Designing a nanobody against ribosomal protein bL25

The target is large ribosomal subunit protein bL25 from Actinomycetes: MSDENRLVAAVRTEFGKGAARRARRDGQVPAVLYGHGEDPRHLNVPSREFAAILRAHGTNAVLTLDIDGKEQVALTKSVVVHPIRNYIEHADLLVIKKGEKVTVDVPVVVTGEAASGTLVAQDAATVSLEADALHIPEQIEVSVEGLEVGTQILANQLELPKGATLQADEELLIVNVVAAPTAADLEEETGEAEGETAAAPAEEGAES

The starting nanobody, numbered sequentially along its chain, is: EVQLVESGGGLVQAGGSLRLSCVASGITIRDRVLAWYRQPPGNERDWVATIFDDHTGYADSVKGRFTVSRDNAKNTLYLQMNSLEPEDTATYYCWDYRSEIWGQGTLVTVSS

The two are predicted to dock like this:
Amino acid sequence: MSDENRLVAAVRTEFGKGAARRARRDGQVPAVLYGHGEDPRHLNVPSREFAAILRAHGTNAVLTLDIDGKEQVALTKSVVVHPIRNYIEHADLLVIKKGEKVTVDVPVVVTGEAASGTLVAQDAATVSLEADALHIPEQIEVSVEGLEVGTQILANQLELPKGATLQADEELLIVNVVAAPTAADLEEETGEAEGETAAAPAEEGAES
Amino acid sequence: EVQLVESGGGLVQAGGSLRLSCVASGITIRDRVLAWYRQPPGNERDWVATIFDDHTGYADSVKGRFTVSRDNAKNTLYLQMNSLEPEDTATYYCWDYRSEIWGQGTLVTVSS
């Protein structure tokens, strides 16, 4: 077994908002481990190590949990991060088994440079795929190299890794290559917006 | 504030059916891992069923008899209980794994 993505997890004995807040102060993340008809388990996982795994492997990371000396492989299904304090509030962990297929949202990353005078608009940041739980792609790359204005890339046009199948609407718009704003377009927007945003007293007066 | 309110409990004869409801406020149930637990008289709370997205899980003792579901428009979690047995007698609670909030519970009594 690879030692990558290993976390020591503790079964929680106290629950509720107060217990969860105390766990977070102690550098732990409350998590639920569920799936496959097994009793869901309330766990604490170490925040620093978990965050490091997520930074390295994305929010669909597969974990090897050490729970009281026993290993359990789990997929990270959801991670809640406090928007202001920037700590992980909670994680939903799905029990996975060898050979199991799961549906996950996989990030879409645009690569390459479109033709001169274009703007690449990415309409979908993720795509829903069915893949082997142990071989989930960390991202799907979409090349826009040389694409001209008016080109659209739909979900059914994505190049998926072996064993992955699309679970999103086949016609879901992923990327739209549009004309870059011209000087005339910018003068139009700037003129209208400049009149409204150049009033510094109005910005201060908008405070209650 | 997250609140969960269970209802639909009552007295039912063995072999009968009952549907429990859990109305949520302060959360959107569509994107939550939610569960039903039950506490038989004098015992600890036992897991019954869990729902997340289109996935469900059931305790062995209720498989094939109970169905967990949700109505996202009403922000309500349901537990359809069929072929009830006296051993199903308990106070039933809904649970949100993220906020760690219980409802107040609804009592189900199954007479033989």

All structures and binding outcomes here are computed predictions, not laboratory measurements.

Mutant 1. Problem: The binder's Tyr58, in CDR2, grazes target Gly37. Its Tyr97, in CDR3, rests on target Val32, Pro40 and His42 and makes a backbone hydrogen bond to His90. What happens with histidine in place of Tyr58 and asparagine in place of Tyr97? Solution: The pair is predicted to be strongly deleterious, and the starting design remains the running best. No reliable pose emerges. Asparagine may be too small and polar to replace a packed ring, though either substitution could be responsible.

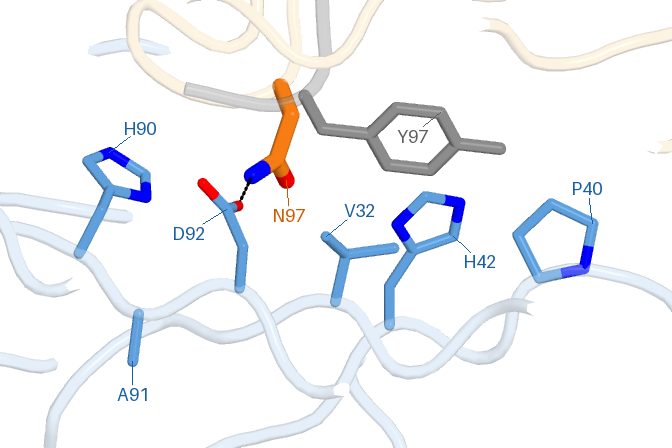
Asparagine (orange) in place of binder Tyr97 (gray), with target residues in blue, including Val32, Pro40, His42 and His90. Here and below, any dashes link polar atoms that lie close in one sampled model; some don't hold up in repeat predictions, and the text doesn't count them.

Mutant 2. Problem: What about phenylalanine in place of Tyr97 alone, keeping a ring by target Val32, Pro40 and His42? Solution: This is predicted to be neutral and is not kept. Phe97 covers the same three residues. The backbone bond to His90 disappears, while contacts appear elsewhere, including a salt bridge from binder Asp53 to target Lys77. The tyrosine hydroxyl seems dispensable.

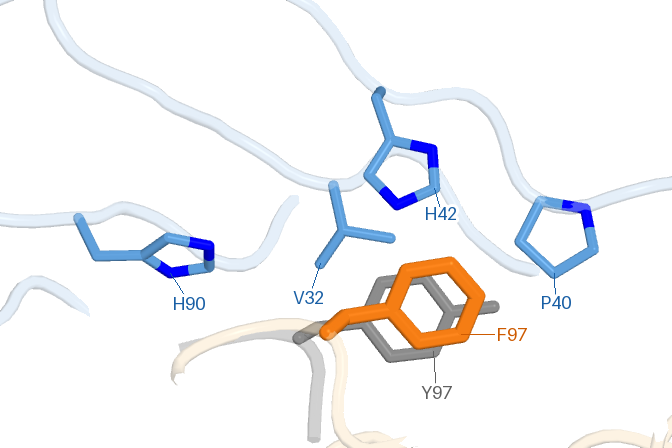
Phenylalanine in place of binder Tyr97, beside target Val32, Pro40, His42 and His90.

Mutant 3. Problem: In CDR3, Trp95 lies against target Phe15 and His42, hydrogen-bonding to the latter, and Ile101 touches target Lys17. How does the binder fare with phenylalanine in place of Trp95 and alanine in place of Ile101? Solution: The mutant is predicted to be deleterious and is dropped. Its placement is uncertain. Both side chains shrink and phenylalanine lacks tryptophan's ring NH, so lost packing or hydrogen bonding may be the cause.

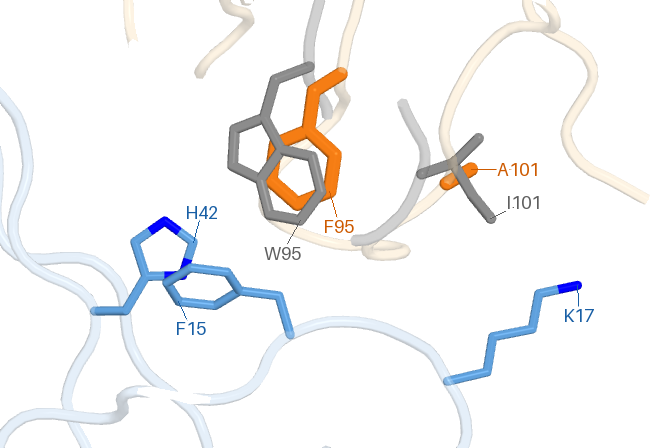
Phenylalanine and alanine in place of binder Trp95 and Ile101, near target Phe15, Lys17 and His42.

Mutant 4. Problem: Val33 in CDR1 and Phe52 in CDR2 both contact target Tyr34, and Phe52 also meets target Lys77. What follows from proline in place of Val33 and histidine in place of Phe52? Solution: Together they are predicted to be deleterious, so the running best stands. There is no dependable pose to inspect. Proline restricts the backbone and removes its NH, which could distort CDR1, but this mutant cannot separate the substitutions.

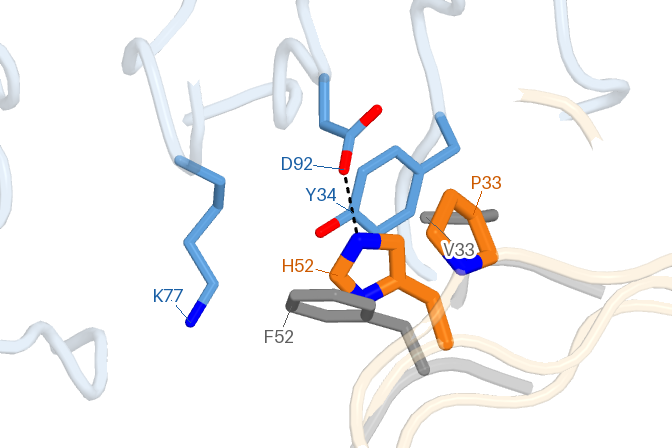
Proline and histidine in place of binder Val33 and Phe52, near target Tyr34, Lys77 and Asp92.

Mutant 5. Problem: Binder Glu100, in CDR3, forms a salt bridge with target Arg12 and sits against Gly16, hydrogen-bonding to its backbone. Phe52 meets target Tyr34 and Lys77, and Tyr58 brushes Gly37. What do leucine in place of Phe52, glutamate in place of Tyr58 and aspartate in place of Glu100 do? Solution: The set is predicted to be strongly deleterious and is discarded. The model cannot place it confidently. The shorter aspartate may fall short of its partners, but two aromatic rings are lost as well.

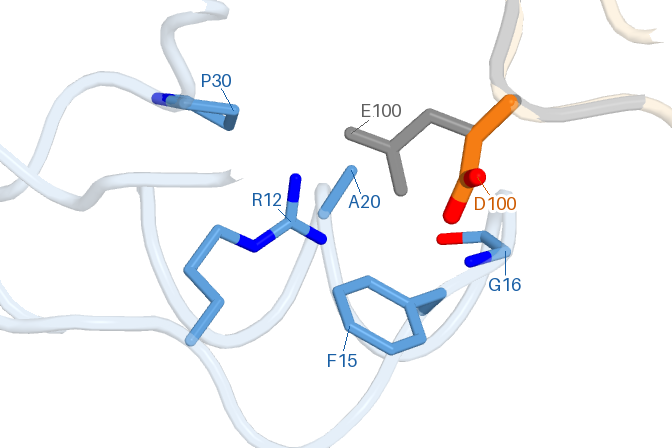
Aspartate in place of binder Glu100, overlaid on the earlier pose near target Arg12, Phe15 and Gly16.

Mutant 6. Problem: Ser99, in CDR3, only skims target Lys17. What is the effect of aspartate in place of Ser99? Solution: This substitution is predicted to be beneficial and gives a new running best. Asp99 still only skims the lysine, while binder Val33 gains contact with target Val32. Attraction to this positively charged loop may help, but the contacts offer no clear explanation.

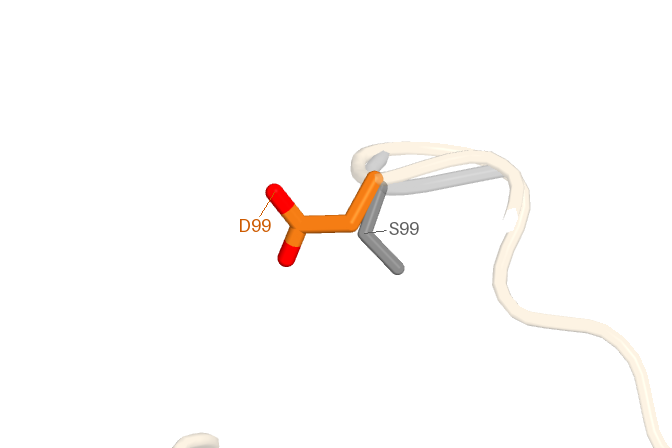
Aspartate in place of binder Ser99, with no target residue close enough to be drawn.

Mutant 7. Problem: Phe52 rests on target Tyr34 and Lys77, Gly57 in CDR2 grazes Gly37, and Tyr97 covers Val32, Pro40 and His42. What comes of histidine in place of Phe52, serine in place of Gly57 and histidine in place of Tyr97? Solution: The combination is predicted to be beneficial, and all three join the running best. Both histidines retain the old packing and add a hydrogen bond, His52 to target Tyr34 and His97 to target His42. His52 also reaches Asp92, and Ser57 meets Gly35, although binder Thr50 loses contact with Pro40 and binder Glu100 stops packing against Gly16. Rings that also hydrogen-bond seem to suit these partly polar patches. The credit cannot be divided, but proline now looks the likelier culprit in mutant 4.

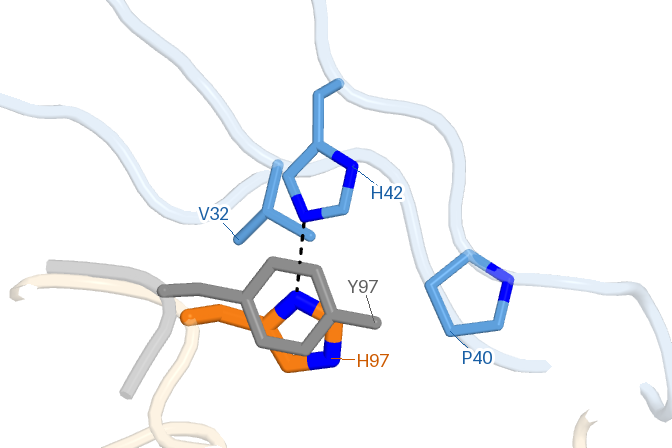
Histidine in place of binder Tyr97, beside target Val32, Pro40 and His42.

Mutant 8. Problem: Arg30 in CDR1 has no lasting target contact, and His55 in CDR2 touches target Leu94. What results from lysine in place of Arg30 and tyrosine in place of His55? Solution: The pair, predicted to be beneficial, enters the running best. Lys30 likewise finds no steady partner. Tyr55 spreads across target Tyr34, Gly35 and Leu94 and hydrogen-bonds to the His36 backbone. Its longer reach plausibly explains the gain, though it is not tested alone.

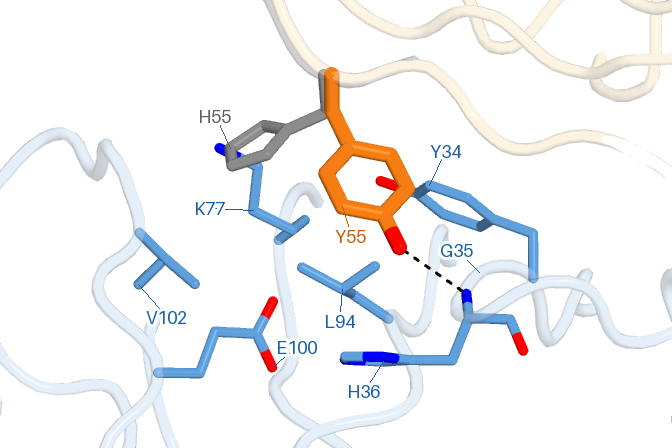
Tyrosine in place of binder His55, near target Tyr34, Gly35, His36 and Leu94.

Mutant 9. Problem: In CDR3, Arg98 lies along target Val80 and His90, while Glu100 engages target Arg12, Phe15 and the Gly16 backbone. How do serine in place of Arg98 and lysine in place of Glu100 fare? Solution: They are predicted to be strongly deleterious, and neither is kept. No trustworthy pose is found. Lysine would bring a positive charge up to Arg12, and serine is probably too short to replace arginine's packing.

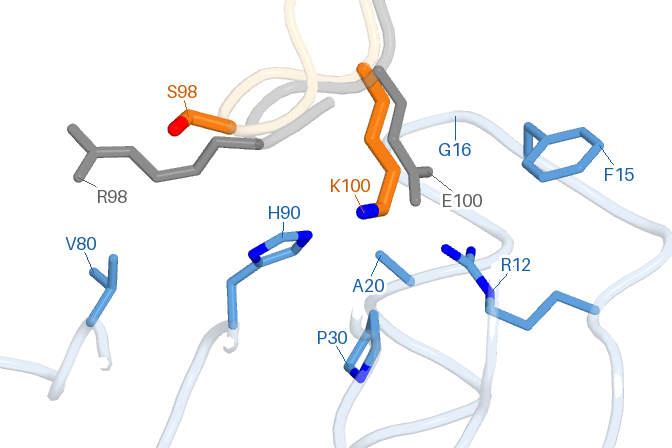
Serine and lysine in place of binder Arg98 and Glu100, overlaid on the earlier pose near target Arg12, Gly16, Val80 and His90.

Mutant 10. Problem: Asp53, in CDR2, makes no consistent target contact. What does glutamate in place of Asp53 do? Solution: It is predicted to be neutral, leaving the running best unchanged. The longer acid just reaches target Lys77, apparently too lightly to matter.

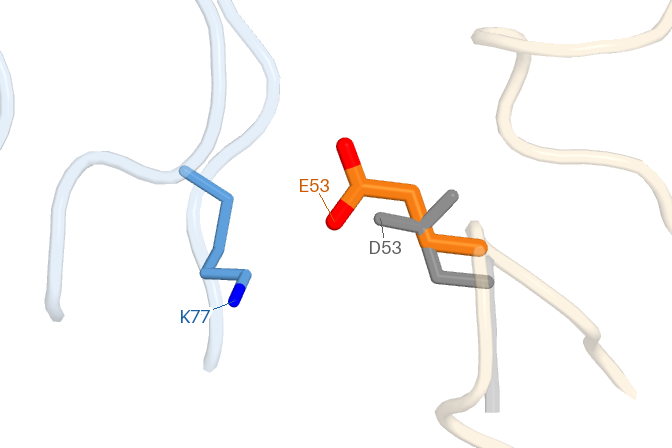
Glutamate in place of binder Asp53, near target Lys77.

Mutant 11. Problem: Asp31, in CDR1, brushes target Asp92, and Asp53 has no steady partner. What happens with serine in place of Asp31 and asparagine in place of Asp53? Solution: Removing both charges is predicted to be neutral, and the mutant is set aside. Ser31 still brushes Asp92 and Asn53 stays free, suggesting that both positions are peripheral.

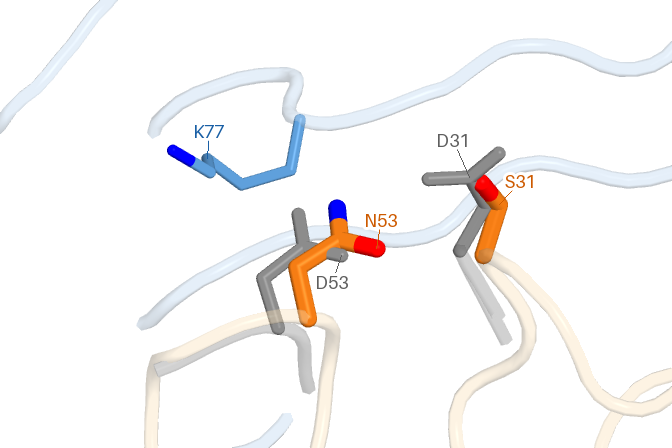
Serine and asparagine in place of binder Asp31 and Asp53, with target Lys77.

Mutant 12. Problem: With Asp31 at the fringe of target Asp92 and Asp53 unpaired, what about asparagine in place of Asp31 and glutamate in place of Asp53? Solution: The running best stays, as this pair is predicted to be neutral. Asn31 grazes target Ser78 and Asp92, and Glu53 forms a salt bridge with Lys77. Such a bridge may gain little over leaving both charges in water.

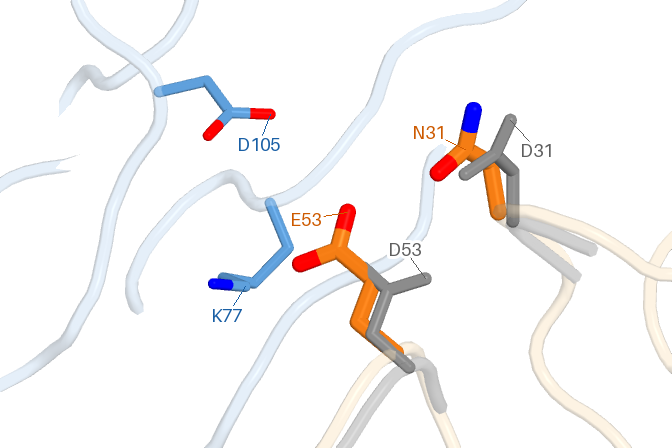
Asparagine and glutamate in place of binder Asp31 and Asp53, with target Lys77 and Asp105.

Mutant 13. Problem: Asp31 skims target Asp92, Val33 now nestles against Val32, Tyr34 and Asp92, and Arg98 lies on Val80 and His90. What follows from asparagine in place of both Asp31 and Val33, with methionine in place of Arg98? Solution: The trio is predicted to be neutral and is not carried forward. Asn31 loses contact. Asn33 trades packing on Val32 and Tyr34 for a hydrogen bond to Asp92, and binder Thr50 leaves Tyr34. Met98 keeps arginine's contacts and adds target Glu89, so length may matter more than charge there.

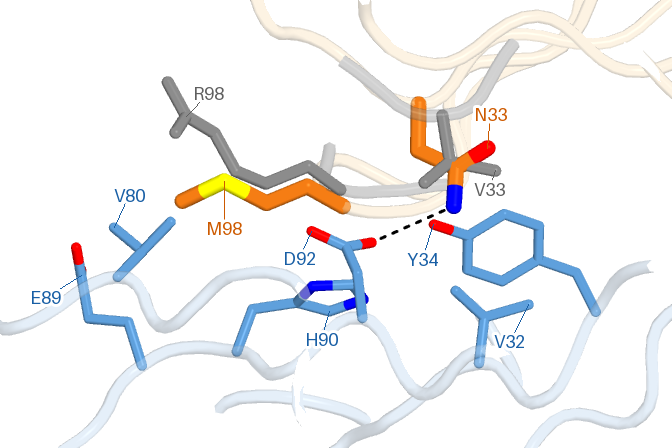
Asparagine and methionine in place of binder Val33 and Arg98, near target Val32, Tyr34, Val80, His90 and Asp92.

Mutant 14. Problem: Val33 sits among target Val32, Tyr34 and Asp92. What is the effect of lysine in place of Val33? Solution: On its own, this substitution is predicted to be strongly deleterious, and valine stays. No convincing pose remains. Although Asp92 offers an opposite charge, a site that accepts valine or asparagine is probably too cramped for lysine.

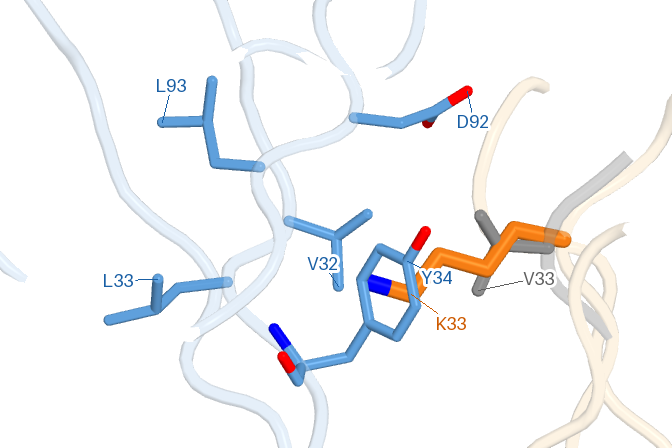
Lysine in place of binder Val33, overlaid on the earlier pose near target Val32, Tyr34 and Asp92.

Mutant 15. Problem: His52 hydrogen-bonds to target Tyr34 and touches Asp92, Tyr55 spans Tyr34, Gly35 and Leu94 and bonds to the His36 backbone, and binder Glu100 engages Arg12, Phe15 and Gly16. What comes of glutamine in place of His52, phenylalanine in place of Tyr55 and aspartate in place of Glu100? Solution: These substitutions are predicted to be strongly deleterious and are rejected. The pose is unresolved. A ring, a hydroxyl and some of the acid's reach vanish together, and any of these losses could matter.

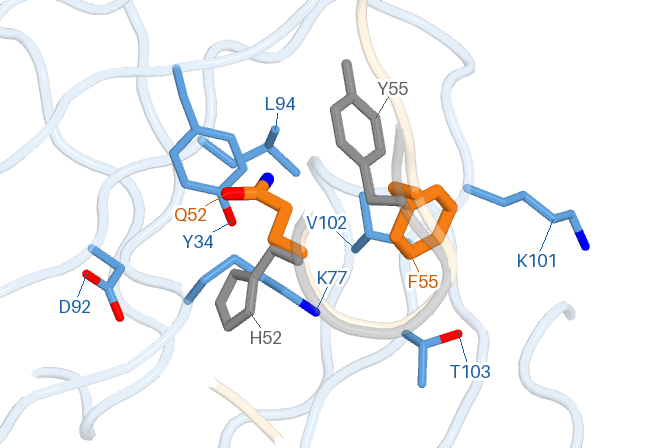
Glutamine and phenylalanine in place of binder His52 and Tyr55, overlaid on the earlier pose near target Tyr34, Asp92 and Leu94.

The overall best is mutant 8, which carries Lys30, His52, Tyr55, Ser57, His97 and Asp99. It is predicted to be far better than the start, with moderate confidence in its interface: EVQLVESGGGLVQAGGSLRLSCVASGITIKDRVLAWYRQPPGNERDWVATIHDDYTSYADSVKGRFTVSRDNAKNTLYLQMNSLEPEDTATYYCWDHRDEIWGQGTLVTVSS

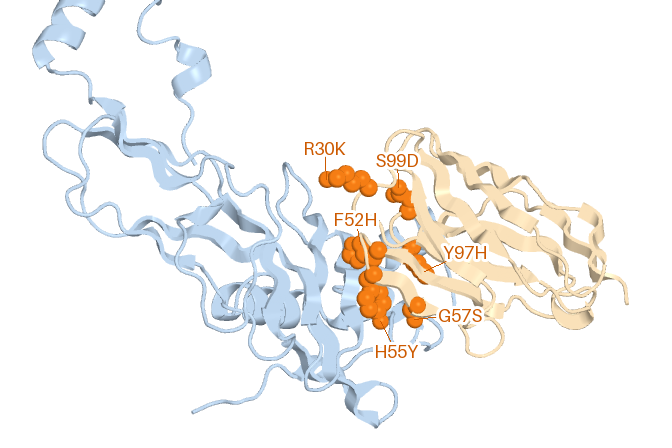
The final complex, with the target pale blue, the binder pale orange and the substituted side chains as orange spheres.

The predictions favor a binder that surrounds target Tyr34 with a compact residue at 33, Thr50, and rings able to hydrogen-bond at 52 and 55. Binder Ser57 bonds to the backbone of target His36 and Gly37, while framework Trp47 covers Gly37 through Pro40. In CDR3, they favor a ring at 97 against target Val32, Pro40 and His42, a long side chain at 98 over Val80 and His90, aspartate at 99, and glutamate at 100 facing Arg12. Binder positions 31 and 53 tolerate the polar alternatives tried.

The clearest thing to avoid is lysine at 33. Proline there, loss of the ring at 52 or 97, serine at 98, shrinking Trp95 and Ile101, and replacing Tyr58 also look unfavorable, but each is seen only in combination. The same caveat applies to binder Glu100, though every mutant that shortens it or reverses its charge is predicted to be strongly deleterious.